Client: My starting design is a 90-residue minibinder against a DUF3237 domain-containing protein from Pseudomonas. How does it sit?

Target: METIQLHEMLTVHLHIDTPQALHQPGQGPRSSSEILGGEFHGQRLQGAVVPGGSLFLVPQDEELVRFSLYYTLLTDDGISMHVVGEGLTAVDTIAVQHLKDDGSRVARSLARCTCNIQFSVPEGVHEYLQKHLYIGRVNVMAGSDGMTISIFQVDET

Starting design: SKNKDKALLVRREIILFDKNSGNDYKFFIYFIYDAPTNEFKTYLYGLNIETGKHLKNLGVFDEETKKEAKKAFDEVKKEFEKKLKVFLAQ

Modelled complex:
Amino acid sequence: METIQLHEMLTVHLHIDTPQALHQPGQGPRSSSEILGGEFHGQRLQGAVVPGGSLFLVPQDEELVRFSLYYTLLTDDGISMHVVGEGLTAVDTIAVQHLKDDGSRVARSLARCTCNIQFSVPEGVHEYLQKHLYIGRVNVMAGSDGMTISIFQVDET
Amino acid sequence: SKNKDKALLVRREIILFDKNSGNDYKFFIYFIYDAPTNEFKTYLYGLNIETGKHLKNLGVFDEETKKEAKKAFDEVKKEFEKKLKVFLAQ
């Protein structure tokens, strides 16, 4: 019997700026947020989140929001790694409505959602991050502008 | 050079009490040099420890808090400049 296993590799703590509403004709309300910085820790690597990344939120319907994360991690040994994540979260109608009126509410609706994770890293000690599939578990604490992402490597036995 | 494909980061976190809000803030100070792009980046922002909300505009803090944040920023800058010379020489 084939099995899939998840191994937690690192946890990223992002500090997210206040969302900015983006109005596009013919598309529902969208928002973007700047990633101000943060830190990450794992068994094999640790370091900082480079300021200047982005979180995008795009409603898909009354119950779903698509989110996209773009940021760079800088390891303590000086290696820059680009990270891209994309996922969907189920939100109730009230949360989607408040995104249209006040973008800050969608950040809290990501409290229990998952995403894919893709790394771009140079050759070297961290290149294994490009040789596996990764899933992120996103957690947003109530009343906080912070976002925690637990990143899991997908393995087969 | 051993460091032409690397980046240098010097960072500090410092907790200061803000009289205007009555809350403690954790300030994050980053100085970054990215050798592959030859770019420098500098960041300073505060995180309200009680609420988890951040502020980038230091003008909202009381004068003592602003002075201490500026002092810490200048100290990190000096450390960064010192480490940058070593980083570039390798």

Consultant: Every structure and binding outcome here is a computational prediction, with no assay behind it. The binder lays four strands against the target. On the first, Ala7 and Leu9 meet target Leu74. In the middle, Tyr30, Tyr43 and Tyr45 reach target Gly38, Pro51 and His15, respectively. His54, on the fourth, and nearby Lys56 engage target Asp17. This is our first baseline.

Client: Binder His54 hydrogen-bonds to target Asp17 and rests against Leu36. Does His54→Asn disrupt association?

Consultant: No, predicted association is promoted, and this becomes the baseline. Asn54 keeps target Leu36, hydrogen-bonds to the backbone of target Ile16, and bonds through its own backbone to target Asp145. A smaller polar residue may let the strand settle closer.

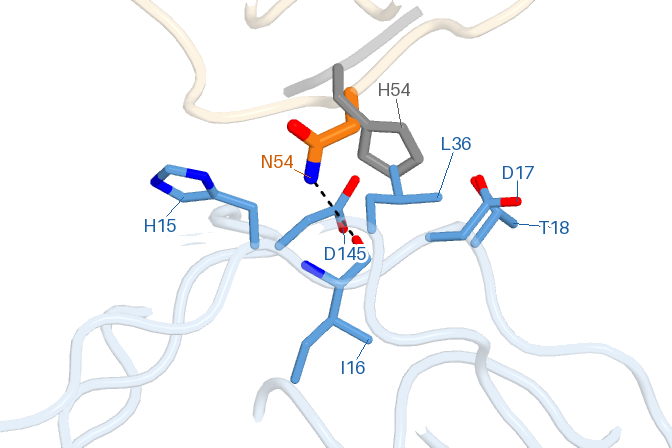
His54→Asn is shown with the old side chain gray, the new one orange, and target residues including Ile16, Leu36 and Asp145 blue. In every panel, a dashed line is a polar contact in that particular model; a bond that most other predictions lack is treated as absent in the text.

Client: On strand two, Ile32 grazes target Val50 and Asp34 has no lasting contact. Is the Ile32→Trp/Asp34→Leu candidate a weaker or stronger partner?

Consultant: Much weaker, the predictions suggest, with no reliable placement on the target. Tryptophan may be too bulky, but neither mutation is isolated.

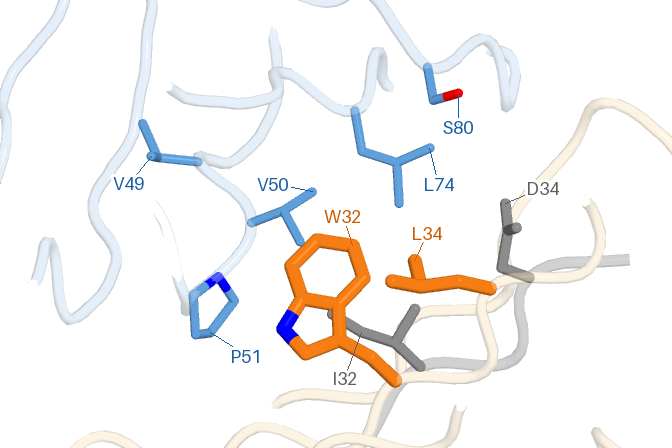
Ile32→Trp/Asp34→Leu is shown near target Val50, Pro51 and Leu74.

Client: Tyr43, on strand three, leans on target Pro51. Does binding rise after Tyr43→Leu?

Consultant: No, predicted binding stays about flat, so tyrosine remains. Leu43 touches target Leu36 and Pro51, while binder Ile32 and Lys41 gain contacts nearby. A nonpolar side chain apparently suffices here.

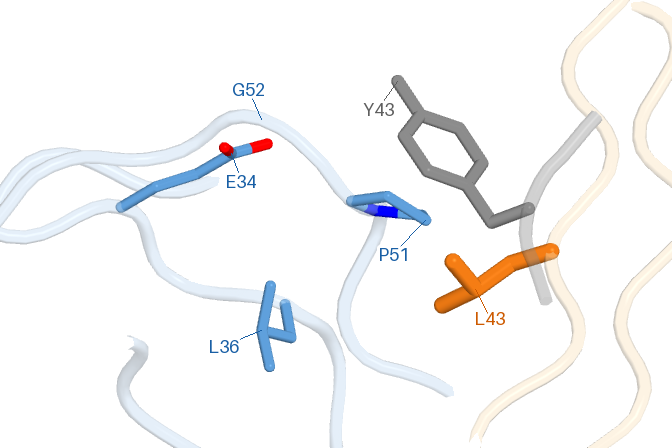
Tyr43→Leu is shown beside target Leu36 and Pro51.

Client: Leu9, on strand one, sits against target Leu74. What's the effect of Leu9→Ser?

Consultant: Negative, as modelled. Ser9 hardly reaches that leucine, and is probably too short and polar to cover it.

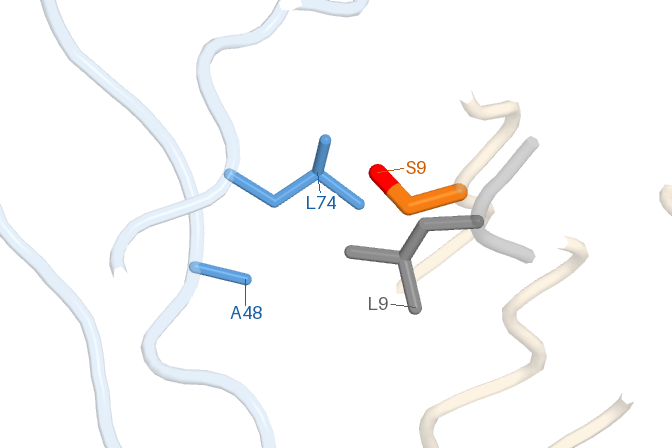
Leu9→Ser is shown with target Ala48 and Leu74.

Client: On the same strand, Ala7 touches target Leu74 and shares a backbone hydrogen bond with Gly78, while binder Glu13 lies near the target's like-charged Glu39. What is the net effect of Ala7→Ile/Glu13→Arg?

Consultant: A large net loss in predicted binding, with no dependable pose. Arginine should suit a neighbouring glutamate, so crowding at position 7 is plausible, though unproven.

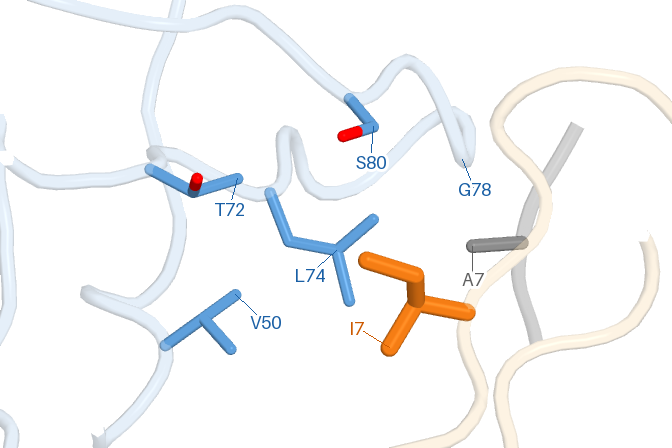
Ala7→Ile is shown near target Leu74, Gly78 and Ser80.

Client: Back at Leu9 and its contact with target Leu74, would binding suffer with Leu9→Val?

Consultant: Yes, it is expected to suffer badly, and no convincing complex emerges. Being hydrophobic seems insufficient: valine is shorter and branches beside the backbone, which may fit poorly.

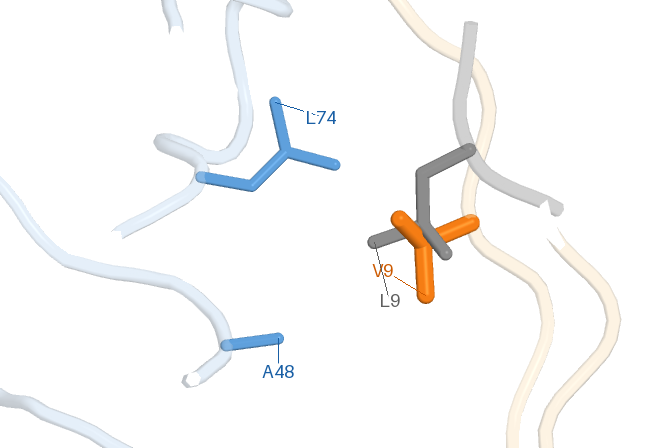
Leu9→Val is shown with target Ala48 and Leu74.

Client: Loop residue Lys56 forms a salt bridge with target Asp17 and touches Leu36. Does Lys56→Met disrupt association?

Consultant: Yes, modelled association is disrupted. Met56 only brushes target Leu36, and binder Asn54 loses its backbone bond to target Asp145. The missing positive charge is the likely cause.

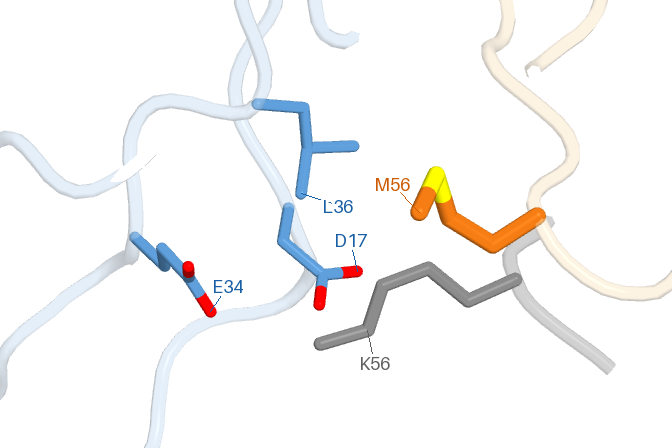
Lys56→Met is shown beside target Asp17, Glu34 and Leu36.

Client: Lys6, in the loop before strand one, lies against target Gly78 and Ile79. Does Lys6→Ser make a weaker or stronger partner?

Consultant: Far weaker, by prediction. The candidate has no trustworthy pose, perhaps because serine cannot cover the surface that lysine's long chain does.

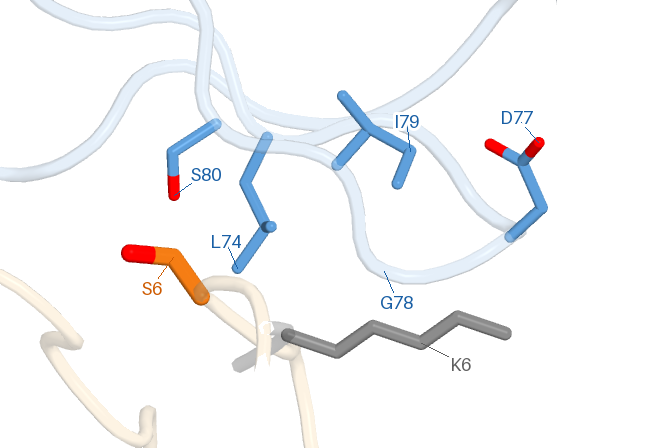
Lys6→Ser is shown laid onto the earlier design's pose, near target Gly78 and Ile79.

Client: Binder Leu9 still contacts target Leu74. Tell me whether binding rises after Leu9→Met.

Consultant: Yes, computed binding rises, and Met9 joins the baseline. It touches both Ala48 and Leu74 on the target, suggesting that a long, flexible chain spans this nonpolar patch better. The gain comes despite binder Lys56 losing its bridge to target Asp17.

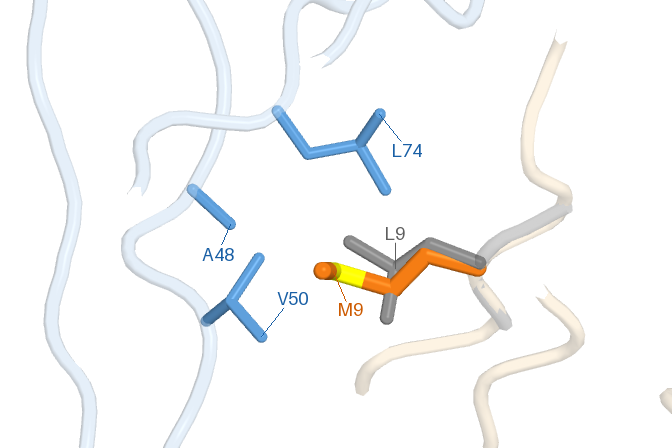
Leu9→Met is shown with target Ala48, Val50 and Leu74.

Client: Tyr45, on strand three, contacts target His15 and Leu36, hydrogen-bonding to the histidine. Your verdict on Tyr45→Thr?

Consultant: Negative, in the prediction. Thr45 keeps target Leu36 but loses His15, presumably lacking the ring's reach. Binder Lys56 also trades target Leu36 for a bridge to Asp17.

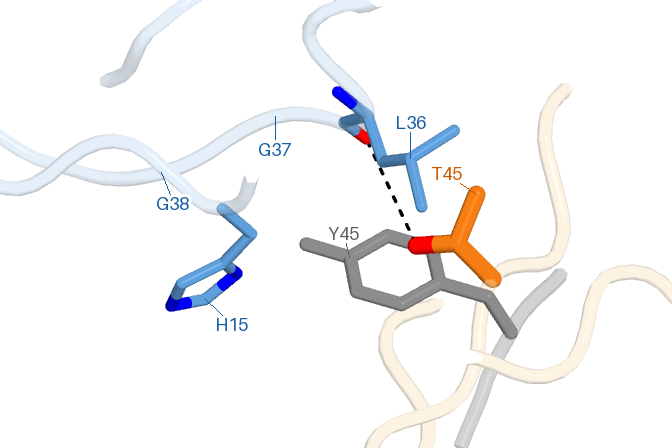
Tyr45→Thr is shown beside target His15 and Leu36.

Client: Met9 spans target Ala48 and Leu74, and binder Asn54 engages target Ile16, Leu36 and Asp145. What is the net effect of Met9→Val/Asn54→Thr?

Consultant: A large predicted loss. Val9 gives up target Ala48, Thr54 exchanges the bond to target Ile16 for another to Asp145, and binder Tyr30 leaves target Pro51. Valine's earlier showing makes it the likelier cause, though this pair cannot settle that.

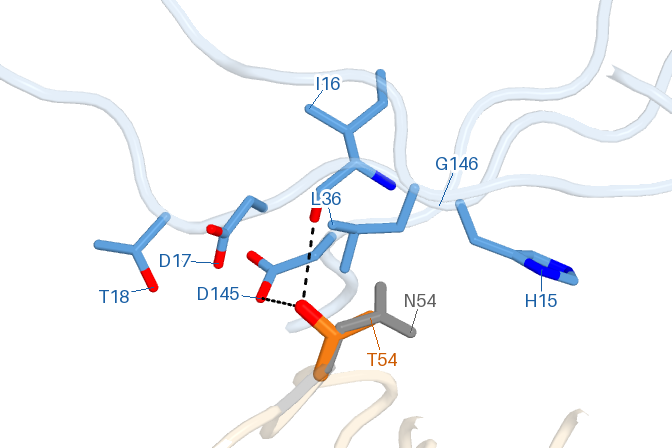
Asn54→Thr is shown near target Ile16, Leu36 and Asp145.

Client: Binder Lys6 meets target Gly78 and Ile79, and binder Ala7 meets target Leu74 and Gly78. Would binding suffer with Lys6→Arg/Ala7→Arg?

Consultant: Yes, modelled binding suffers greatly. Yet those contacts survive, and the arginines add hydrogen bonds to the target's Asp77 backbone and Ser80, respectively. The contacts don't explain this loss.

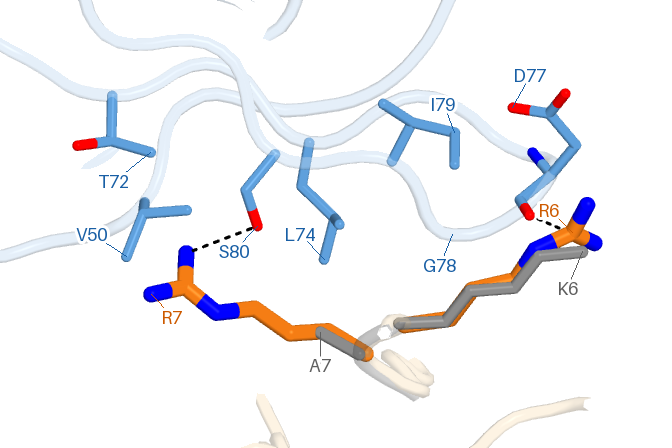
Lys6→Arg/Ala7→Arg is shown with target Leu74, Asp77, Gly78 and Ser80.

Client: In this baseline, Lys56 bridges to target Glu34 and touches Leu36. Does Lys56→His disrupt association?

Consultant: Yes, it is predicted to. His56 keeps target Leu36 and hydrogen-bonds to Asp17, but a mostly neutral histidine probably cannot replace a salt bridge.

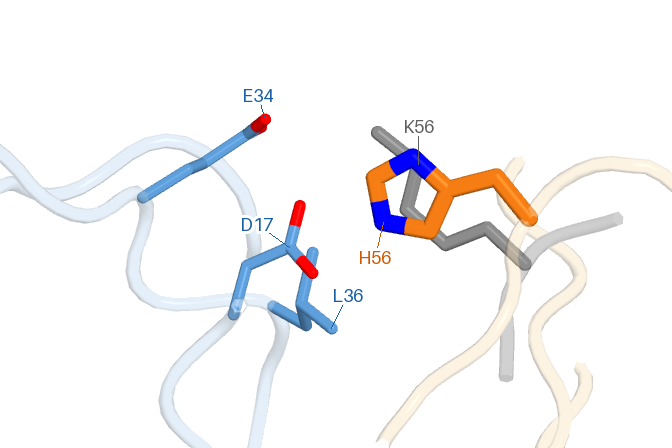
Lys56→His is shown beside target Asp17, Glu34 and Leu36.

Client: Lys53, on strand four, skims target Gly143 and Asp145. Is the Lys53→Arg candidate weaker or stronger?

Consultant: Apparently neither, as computed, so lysine stays. Arg53 makes no persistent contact, and the swap preserves charge, which may be why little changes.

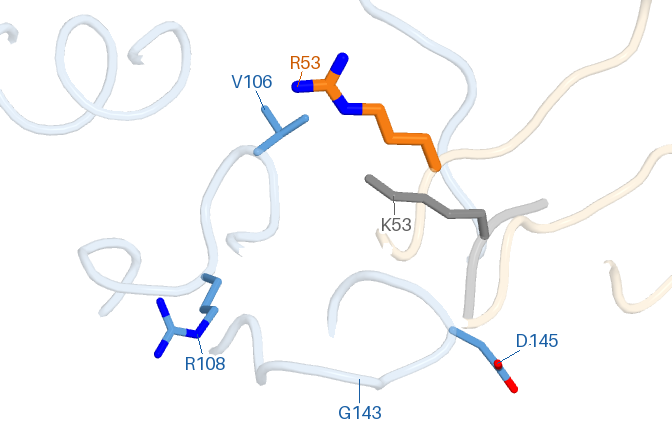
Lys53→Arg is shown near target Gly143 and Asp145.

Client: Returning to Lys6, against target Gly78 and Ile79, does binding rise after Lys6→Val?

Consultant: No, predicted binding falls sharply. Val6 retains only target Gly78, and binder Tyr30 loses target Pro51. As with serine, the side chain seems too short.

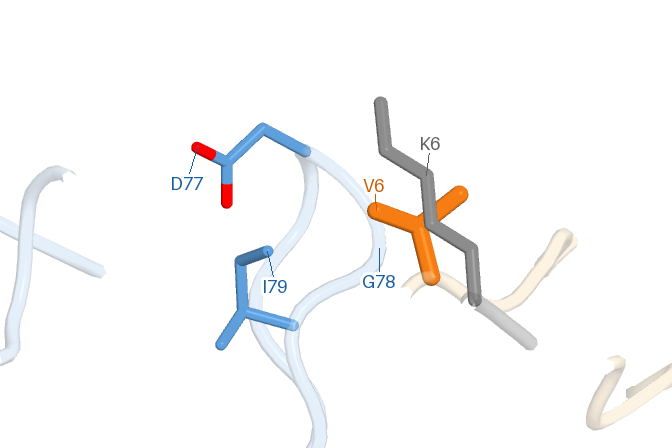
Lys6→Val is shown with target Asp77, Gly78 and Ile79.

Client: From those same Lys6 contacts, what's the effect of Lys6→Arg alone?

Consultant: Neutral, by prediction, and the baseline stands. Arg6 keeps both contacts and bonds to the backbone of target Asp77, so a long, positive residue seems acceptable. That points to Ala7→Arg, alone or in combination, as the trouble in the double-arginine candidate.

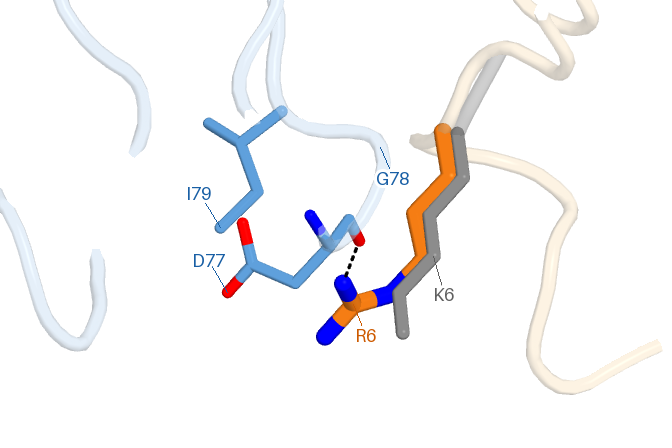
Lys6→Arg is shown with target Asp77, Gly78 and Ile79.

Client: With Met9 in place, and Lys56 contacting target Glu34 and Leu36, what is the net effect of Lys56→Met?

Consultant: A large net loss in computed binding. Met56 still touches target Leu36, and binder Lys41 gains a bond to the target's Pro51 backbone, but the salt bridge is gone. Again, charge appears to matter.

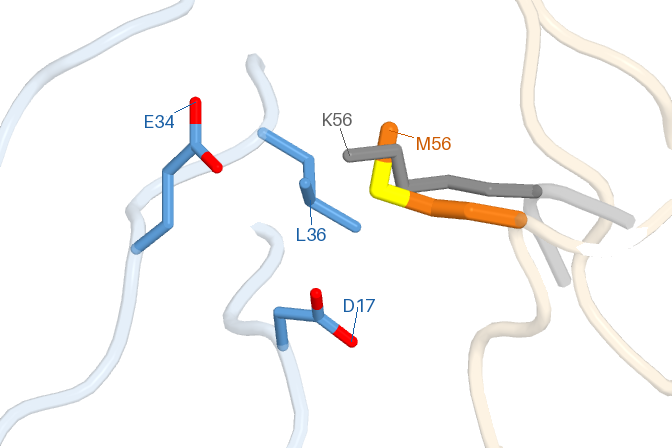
Lys56→Met is shown near target Asp17, Glu34 and Leu36.

Client: Lys41, on strand three, only grazes target Val50 and Pro51. Asn54 bonds to target Ile16 and Asp145 and touches Leu36. Would binding suffer with Lys41→Ile/Asn54→Thr?

Consultant: No, predicted binding actually improves greatly, and both mutations enter the baseline. Ile41 rests on target Pro51. Thr54 keeps asparagine's contacts, adds packing against target His15 and Asp145, and makes another hydrogen bond to the latter. Binder Arg11, Tyr30 and Ile32 gain contacts with target Gly38, Val49 and Leu74, respectively, while Lys6 loses target Ile79. Isoleucine plausibly suits the nonpolar proline, and threonine offers both a hydroxyl and a methyl, but neither earns the credit alone.

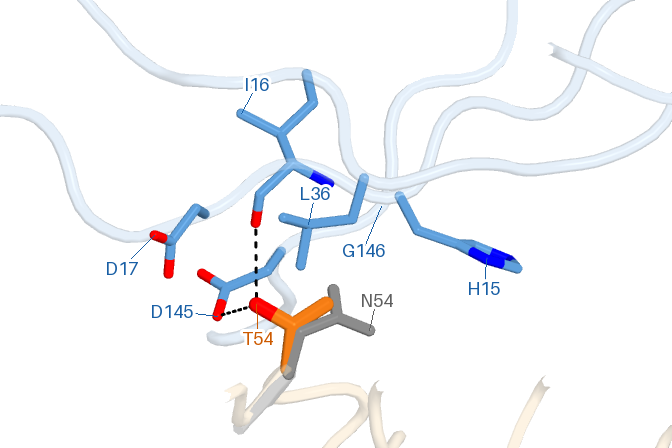
Asn54→Thr is shown with target His15, Ile16, Leu36 and Asp145.

Client: Which design is best overall?

Consultant: The one carrying Leu9→Met/Lys41→Ile/His54→Thr, predicted to bind far better than the start, with a confidently modelled interface.

Final design: SKNKDKALMVRREIILFDKNSGNDYKFFIYFIYDAPTNEFITYLYGLNIETGKTLKNLGVFDEETKKEAKKAFDEVKKEFEKKLKVFLAQ

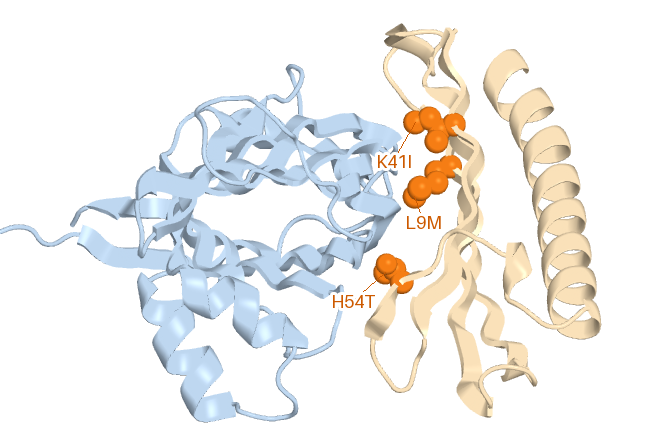
The whole final complex is shown with the target pale blue, the binder pale orange, and side chains that differ from the start as orange spheres.

Client: So what does this target want from a binder?

Consultant: On strand one, the predictions favor a small Ala7, backbone-paired with target Gly78, and a long, nonpolar Met9 across target Ala48 and Leu74. In the middle, they favor Tyr45 reaching target His15, alongside Tyr30 bonding to the target backbone. They also favor nonpolar Ile41 at target Pro51 together with compact, polar Thr54 between target Ile16 and Asp145, and a positive Lys56 beside target Asp17 and Glu34.

Binder position 6 does best with lysine or arginine, although its contacts fade in the final design, and Leu43 and Arg53 are tolerated. The predictions argue against serine or valine at 6 or 9, threonine at 45, and uncharged residues at 56. Bulkier residues at 7 or 32 also look risky, though that evidence comes only from paired mutations.